The target was the cytosolic fatty-acid binding proteins domain-containing protein from Elasmobranchii, with the sequence: MAFNGKYELESQENFEPLMKALGLSDNIIEKYKDLSNVIELTQNGNSFQATYNYGSKAITNDFTIGQESEFLSFTGHRVKALAKLEGENKLVITMDGLTATMDLSGDKIIETMSNGEITAKKIWKRI

The starting binder was a nanobody (VHH), numbered here sequentially along the chain: DVQLQASGGGSVQAGGSLRLSCVASQNISTFNIIGWYRQVPGSQRERVALIYKDEPKYAGSVEGRFTISRDNAKNSIYLQMNNLKPEDSAVYYCRARNFGVYWGQGTQVTVSS

Predicted starting complex, target first:
């Protein structure tokens, strides 16, 4: 419930370096680096639905805290993910080789994604 | 390259009304977020109103008094401002977003008590 809302991307950093470190080609990175500008989150207890909007295209992933799920990535690949909720305001999602966090702070979500060496960060502002 | 041209600012007494207009150089239906921001000297720009997926959203301080709208045929974004208060005095900027973010030049609104 605290995460419920629609959020506009306000800023980002280190997206390209992290994607390069994950092995994506420059062509793929350039195609997708600025596609998602809105996320829509629905929280009902421990069950979440996250929708990333890429202009006219959207990707929706459903997940439940403590249960392994498959996420559809923006490149069309499916990855296994496990989400934990720390307190009421922080999601920690572990995937193969990656850790993502979403930290709810006021009317913003601070999102990080890290492979342990490079951390990408996005700031989302509640619409 | 996208250009936004804002107009309609001016001076008005408290309780009055103004209508801001913003004309885009390209079809505004290509943006998924359009809106208005305002800025008082020494402060950050603050969001006043926006439209996302045809749904308007407003800052709490202007809800019920301001109405955002658009006219796709005229490539225009509007802000109808009613029951203006001295606190609404600011430079108003239109903003449009797709993969990039585009700002209009400001238009000054001054509300006297």
């Amino acid at each position: 419930m605290a995460f419920n809302g629609k959020y506009e991307l306000e800023s980002q950093e280190n997206f390209e370096p992290l994607m390069k470190a994950l092995g994506l080609s420059d062509n793929i990175i350039e195609k997708y680096k600025d596609l998602s500008n809105v996320i829509e989150l629905t929280q009902n207890g421990n069950s979440f639905q996250a929708t990333y909007n890429y202009g006219s295209k959207a990707i929706t992933n459903d997940f439940t805290i403590g249960q392994e799920s498959e996420f559809l990535s923006f490149t069309g690949h499916r990855v296994k993910a496990l989400a934990k909720l720390e307190g009421e305001n922080k999601l920690v999602i572990t995937m193969d080789g990656l850790t993502a966090t979403m930290d709810l702070s006021g009317d913003k979500i601070i999102e990080t994604m890290s492979n342990g060496e490079i951390t990408a960060k996005k700031i989302w502002k509640r619409i | 390259d996208v250009q936004l041209q804002a107009s309609g600012g001016g001076s008005v007494q408290a309780g009055g009304s103004l209508r801001l207009s913003c004309v885009a150089s390209q079809n505004i239906s290509t943006f998924n977020i359009i809106g208005w921001y305002r800025q008082v000297p020494g402060s950050q720009r603050e969001r006043v109103a926006l439209i996302y997926k045809d749904e308007p959203k407003y800052a709490g301080s202007v809800e019920g008094r301001f109405t955002i709208s658009r006219d796709n045929a005229k490539n225009s974004i509007y802000l109808q401002m009613n029951n203006l208060k001295p606190e609404d005095s600011a430079v108003y900027y239109c903003r449009a977003r797709n993969f990039g973010v585009y700002w209009g030049q400001g238009t000054q609104v001054t509300v006297s008590s």

The site comprised the target's strand residues K6, E8, L9, N37, V38, E40, N53, K125 and R126, and loop residues including D34, S36, G55 and I127. Initially, the binder's R47, R95 and R97 formed salt bridges with target E8, while its K53 and E55 paired with target E40 and K6, respectively. Binder I33 rested against target E8 and V38. All structures and binding changes came from a prediction model's assessment of each interface, not from measurement. Each mutant was built from and compared with the baseline, the best design up to that point.

## Mutant 1: positions 28, 32 and 98

Together, I28→V, N32→L and N98→L were computed to be unfavorable. Binder N32 (CDR1) and the backbone of N98 (CDR3) had hydrogen-bonded to target N37, whereas I28 (CDR1) had no lasting contact. The mutant could not be placed reliably, and no single substitution could be blamed.

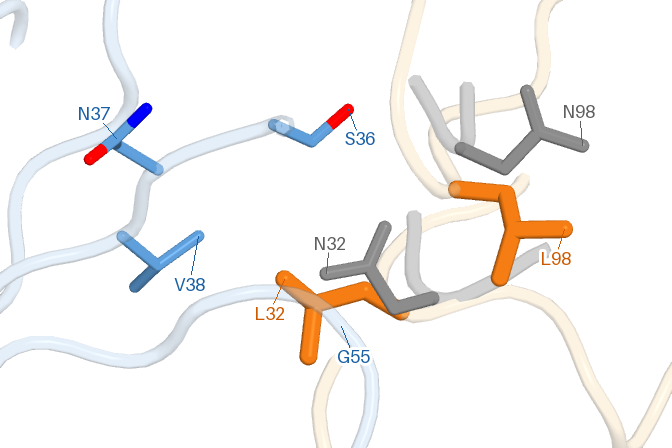
N32→L and N98→L near target S36, N37, V38 and G55, with old side chains gray, new ones orange and target residues blue. Each close-up shows one of several predicted models, with close polar atoms joined by dashes; the text counts only contacts that most of the models share.

## Mutant 2: position 50

L50→W was expected to reduce affinity sharply. This CDR2 leucine had made a hydrophobic contact with target I127. The tryptophan mutant's pose was uncertain, perhaps because the indole was too bulky for that space.

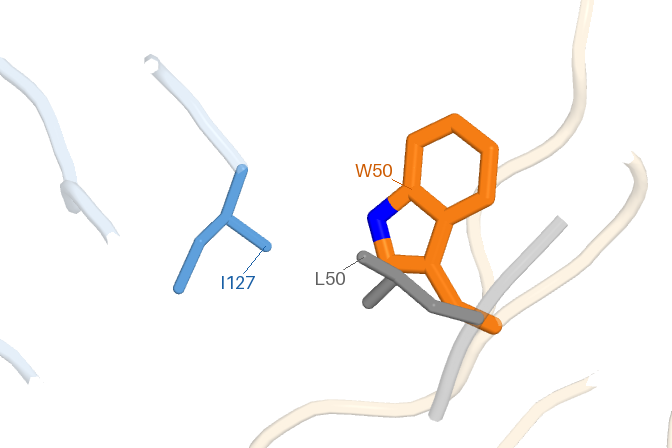
L50→W beside target I127.

## Mutant 3: position 52

The CDR2 substitution Y52→M was computed to be highly unfavorable. The tyrosine had lain against target K6, V38 and I127 and hydrogen-bonded to target E40 and N53. Methionine offers neither a ring nor a hydroxyl, and no dependable pose emerged.

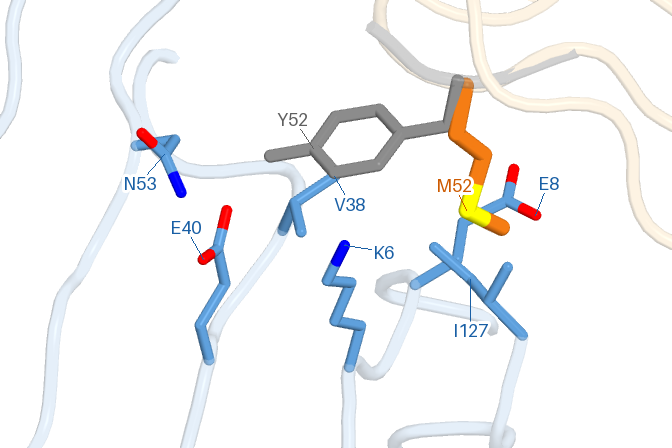
Y52→M, laid onto the earlier design's pose, with target K6, E8, V38, E40, N53 and I127.

## Mutant 4: position 52

Reduced affinity was expected for Y52→F, whose placement was also uncertain. Phenylalanine lacks only the hydroxyl, which suggested that the hydrogen bonds to target E40 and N53 mattered.

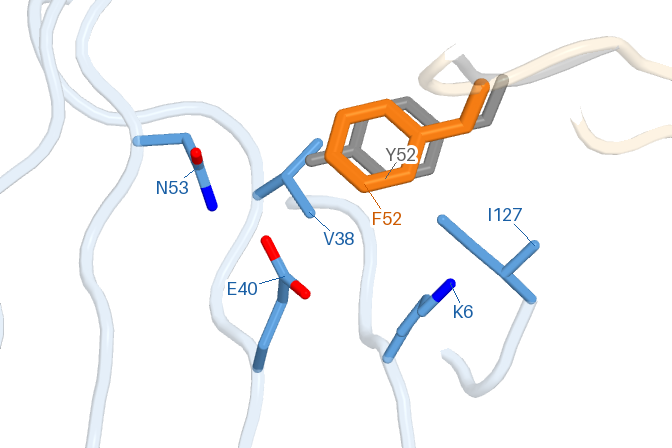
Y52→F among target K6, V38, E40, N53 and I127.

## Mutant 5: position 57

K57→H, in CDR2, was computed to be favorable and entered the baseline. Both side chains touched target I127, while binder F99 lost its contact with target D34. A compact, mostly neutral ring may have suited the isoleucine better than a flexible cation, although the contacts alone did not explain the gain.

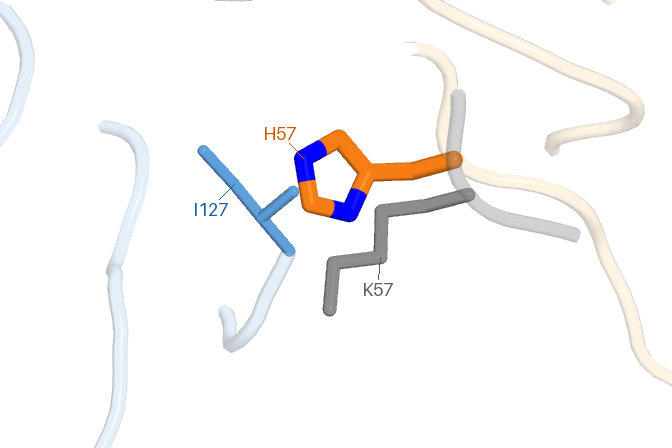
K57→H beside target I127.

## Mutant 6: position 100

G100→K was expected to leave affinity essentially unchanged and was not retained. Neither residue at this CDR3 position engaged the target consistently, though binder F99 regained contact with target D34.

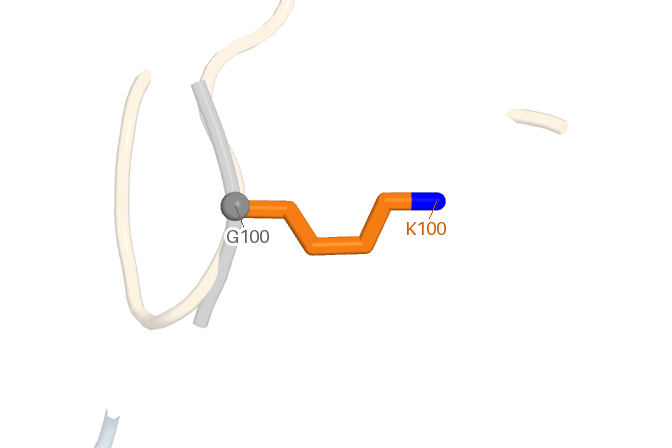
G100→K, with no target residue close enough to draw.

## Mutant 7: position 98

N98→M was computed to be unfavorable. Methionine preserved the backbone hydrogen bond to target N37, so the contacts left the decline unexplained.

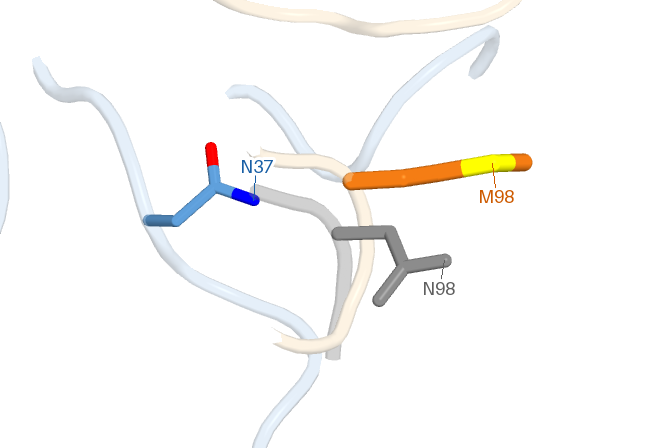
N98→M beside target N37.

## Mutant 8: position 52

On the H57 baseline, Y52→F was expected to reduce affinity greatly. The tyrosine had both lain against target E40 and hydrogen-bonded to it and to target N53. Without the hydroxyl, the binder again lacked a reliable placement.

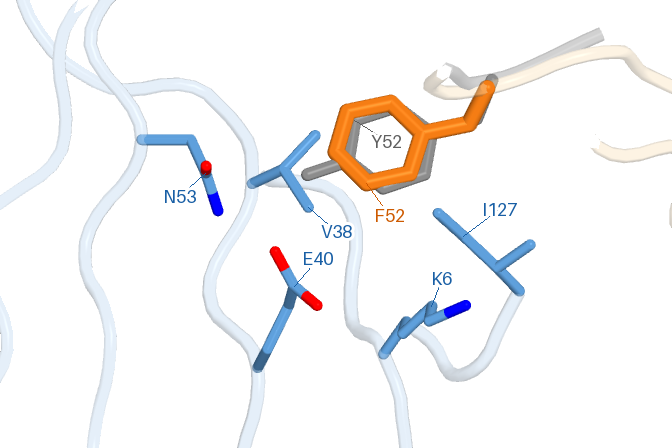
Y52→F with target K6, V38, E40, N53 and I127.

## Mutant 9: position 99

F99→G was expected to enhance affinity and joined H57 in the baseline. The CDR3 phenylalanine had rested on target L35, whereas glycine only grazed target D34. The lost hydrophobic contact was apparently dispensable, and glycine's flexibility may have let the loop settle more easily.

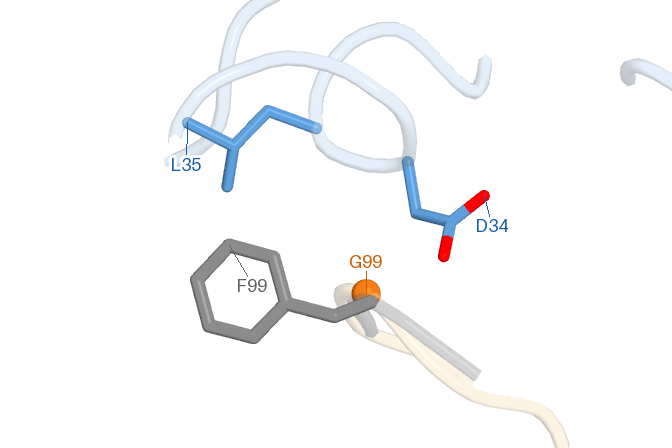
F99→G near target D34 and L35.

## Mutant 10: position 97

For R97→W, the computed effect was strongly unfavorable. This CDR3 arginine had lain along target E8, L9 and N37, forming a salt bridge with E8 and a hydrogen bond to the L9 backbone. The mutant's pose was unresolved, plausibly because a neutral indole could not replace that charge pairing.

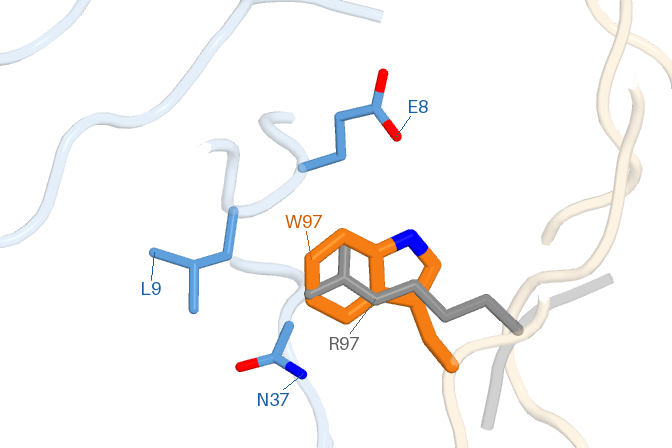
R97→W near target E8, L9 and N37.

## Mutant 11: position 52

Y52→W was expected to reduce affinity. Tryptophan contacted target K6, V38, E40 and N53, but gave up the tyrosine's hydrogen bonds and its contact with target I127. A larger ring thus seemed a poor substitute for a well-placed hydroxyl.

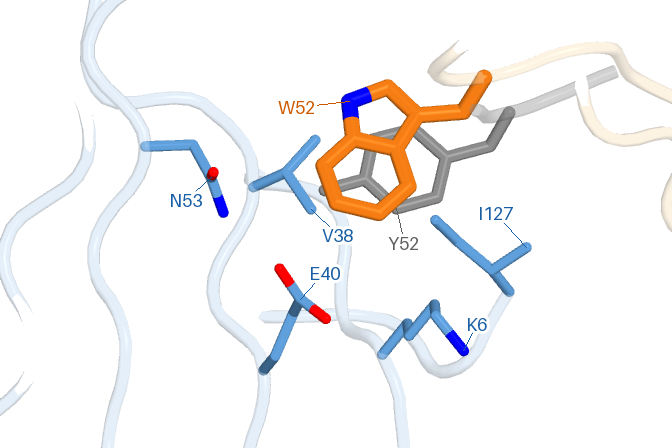
Y52→W among target K6, V38, E40, N53 and I127.

## Mutant 12: position 29

S29→D was computed to be roughly neutral, and the baseline stood. Neither residue at this CDR1 position made persistent contact, so the added charge presumably had no partner.

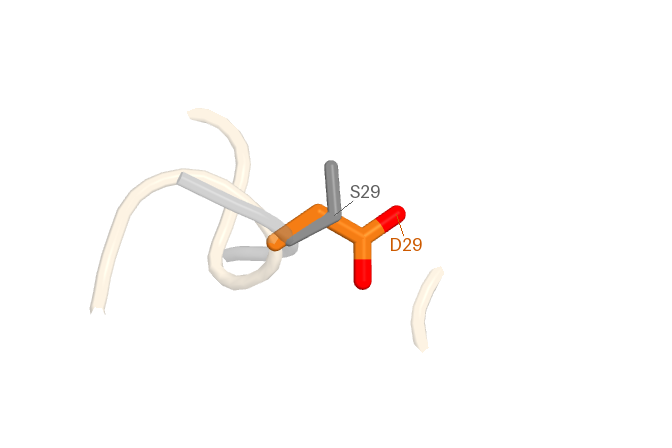
S29→D, with no target residue near enough to show.

## Mutant 13: positions 30, 57 and 98

Combining T30→I, H57→K and N98→F was expected to reduce affinity substantially. Binder T30 (CDR1) had no regular contact, H57 had touched target I127, and N98 had bonded to target N37 through its backbone. Reversing the earlier gain at 57 may have contributed, but the pose was uncertain and the effects were inseparable.

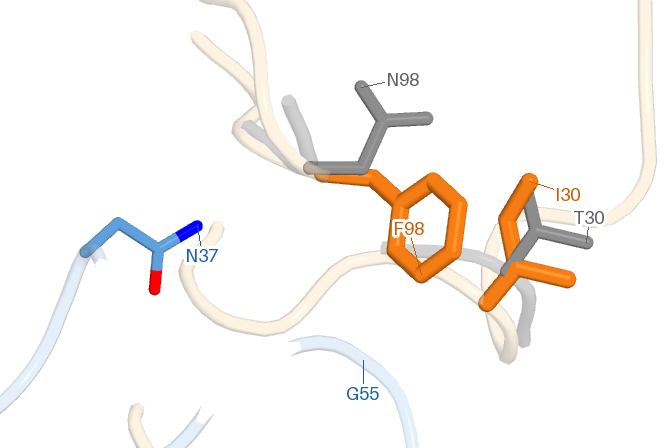
N98→F and T30→I, with target N37 and G55.

## Mutant 14: positions 50, 52 and 99

L50→M, Y52→F and G99→S were jointly computed to be unfavorable. Methionine kept the contact with target I127, and serine met target D34 more fully than glycine had. Phenylalanine retained only target K6 and V38, with no hydrogen bonds. Its earlier results made it a likely contributor, though it was not isolated here.

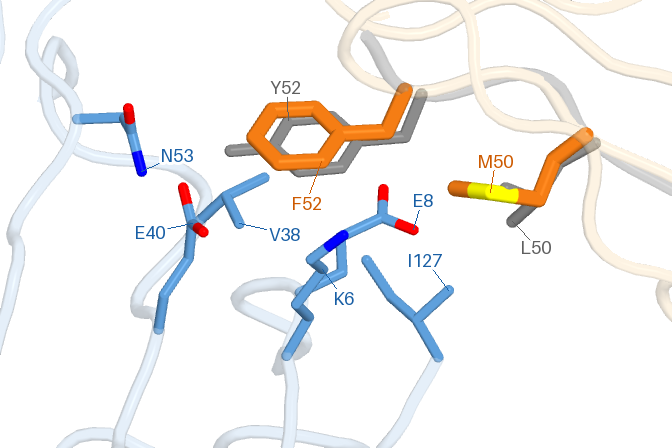
Y52→F and L50→M among target K6, E8, V38, E40, N53 and I127.

## Mutant 15: positions 32, 98 and 100

N32→V, N98→L and G100→K together were expected to enhance affinity greatly, and all three entered the baseline. V32 rested against target N37 instead of hydrogen-bonding to it. L98 lost the backbone bond and only brushed target N37 and G55, while K100 skimmed target D34.

Elsewhere, the backbone of binder G99 now hydrogen-bonded to target N37, and binder R97 gained a bond to the target S36 backbone, suggesting that CDR3 had reseated itself. No substitution could be credited individually: on earlier baselines, K100 alone had been neutral and L98 had belonged to an unfavorable combination.

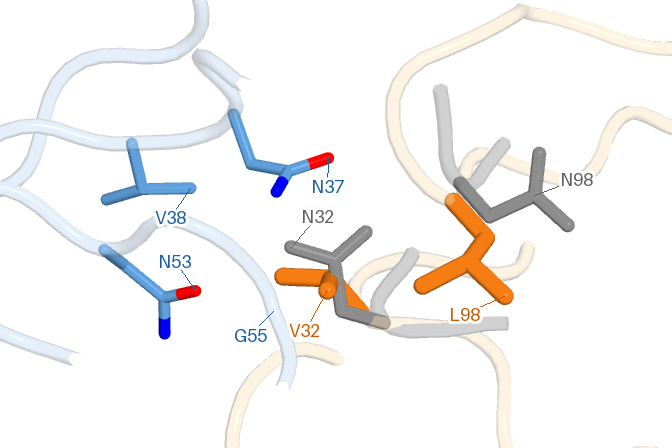
N32→V and N98→L near target N37, V38, N53 and G55.

## Mutant 16: position 52

On this baseline, Y52→F was computed to be markedly unfavorable. The ring still met target K6, V38, E40 and I127, but the hydrogen bonds to E40 and N53 disappeared. Binder R47, in the framework, lost its salt bridge with target E8 and gained contact with I127, and binder G99 lost its bond to target N37. The hydroxyl therefore appeared to help position the wider interface.

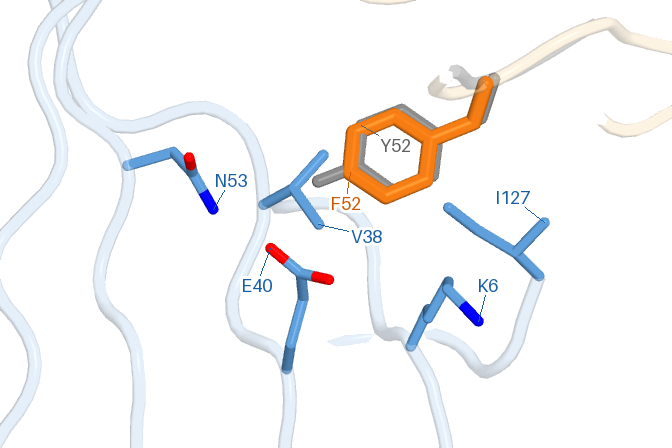
Y52→F against target K6, V38, E40, N53 and I127.

## Mutant 17: position 52

A large reduction in affinity was expected from Y52→M. No trustworthy pose was obtained, consistent with a need for the tyrosine's ring and hydrogen bonds even in the improved interface.

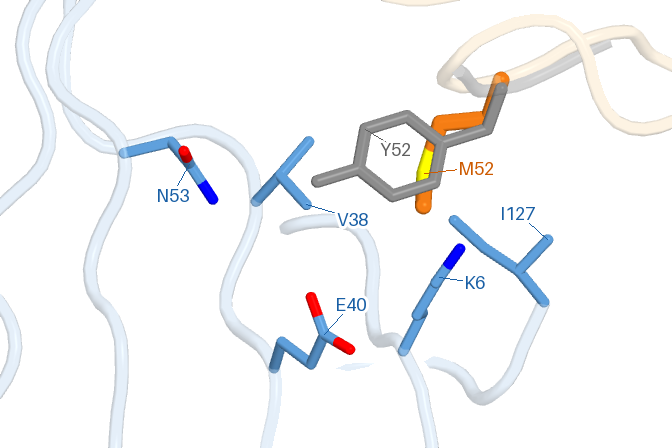
Y52→M with target K6, V38, E40, N53 and I127.

## Mutant 18: position 52

Y52→W was computed to be very unfavorable. The indole again covered target K6, V38, E40 and N53 without hydrogen bonding, and lost target I127. Binder R47 gained contact with I127, while binder R97 lost its bond to the target S36 backbone, so the larger ring may have shifted the binder.

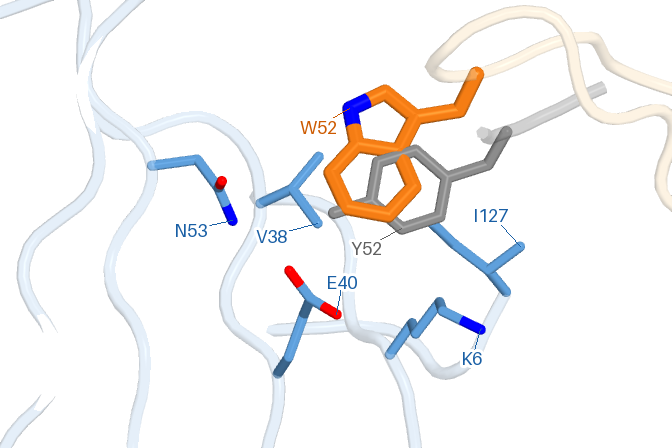
Y52→W near target K6, V38, E40, N53 and I127.

## Mutant 19: positions 32, 98 and 101

The set V32→N, L98→Y and V101→I was expected to reduce affinity steeply. N32 recovered its hydrogen bond to target N37, Y98 only grazed N37, and position 101 (CDR3) made no stable contact before or after. The bonds from binder R97 to target S36 and from binder G99 to target N37 both vanished. Their loss may have outweighed the recovered bond, though the responsible substitution was not identified.

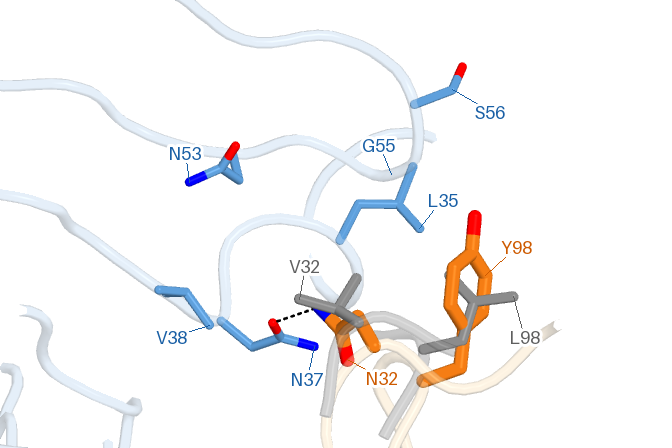
V32→N and L98→Y near target L35, N37, V38, N53, G55 and S56.

## What the predictions favored

Mutant 15 was the best design overall, carrying N32→V, K57→H, N98→L, F99→G and G100→K. Its interface was confidently modelled, and its affinity was expected to be far higher than that of the starting binder.

Its sequence was: DVQLQASGGGSVQAGGSLRLSCVASQNISTFVIIGWYRQVPGSQRERVALIYKDEPHYAGSVEGRFTISRDNAKNSIYLQMNNLKPEDSAVYYCRARLGKVYWGQGTQVTVSS

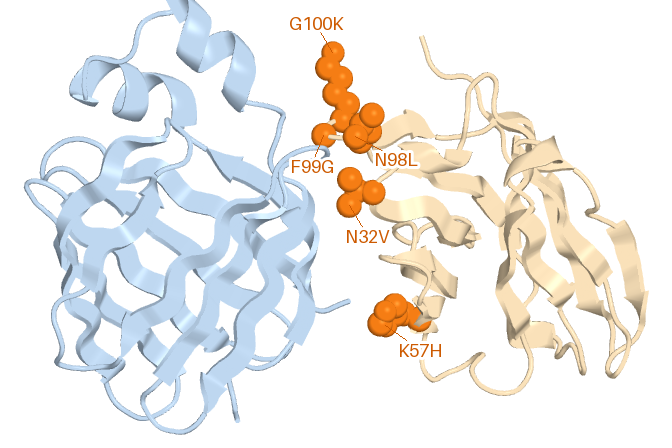
The whole final complex, with the target pale blue, the binder pale orange and side chains differing from the start as orange spheres.

The predictions most consistently favored tyrosine at binder position 52, with its ring against target K6, V38, E40 and I127 and its hydroxyl available to E40 and N53. They also favored arginine at 97, which paired with target E8 and bonded to the backbones of L9 and S36. Binder R47 and R95 completed the positive cluster around E8, K53 paired with E40, and I33 covered E8 and V38, although these four positions were never varied.

Beside target I127, the preferred binder residues were leucine at 50 and histidine at 57. Around target N37, the predictions favored glycine at 99 with V32, L98 and K100 as a set, an arrangement in which the CDR3 backbone bonded to N37. They argued against phenylalanine, methionine or tryptophan at 52, tryptophan at 50 or 97, and methionine at 98. Aromatic residues at 98 appeared only in strongly unfavorable combinations, and adding a charge away from the contacts brought no computed benefit by itself.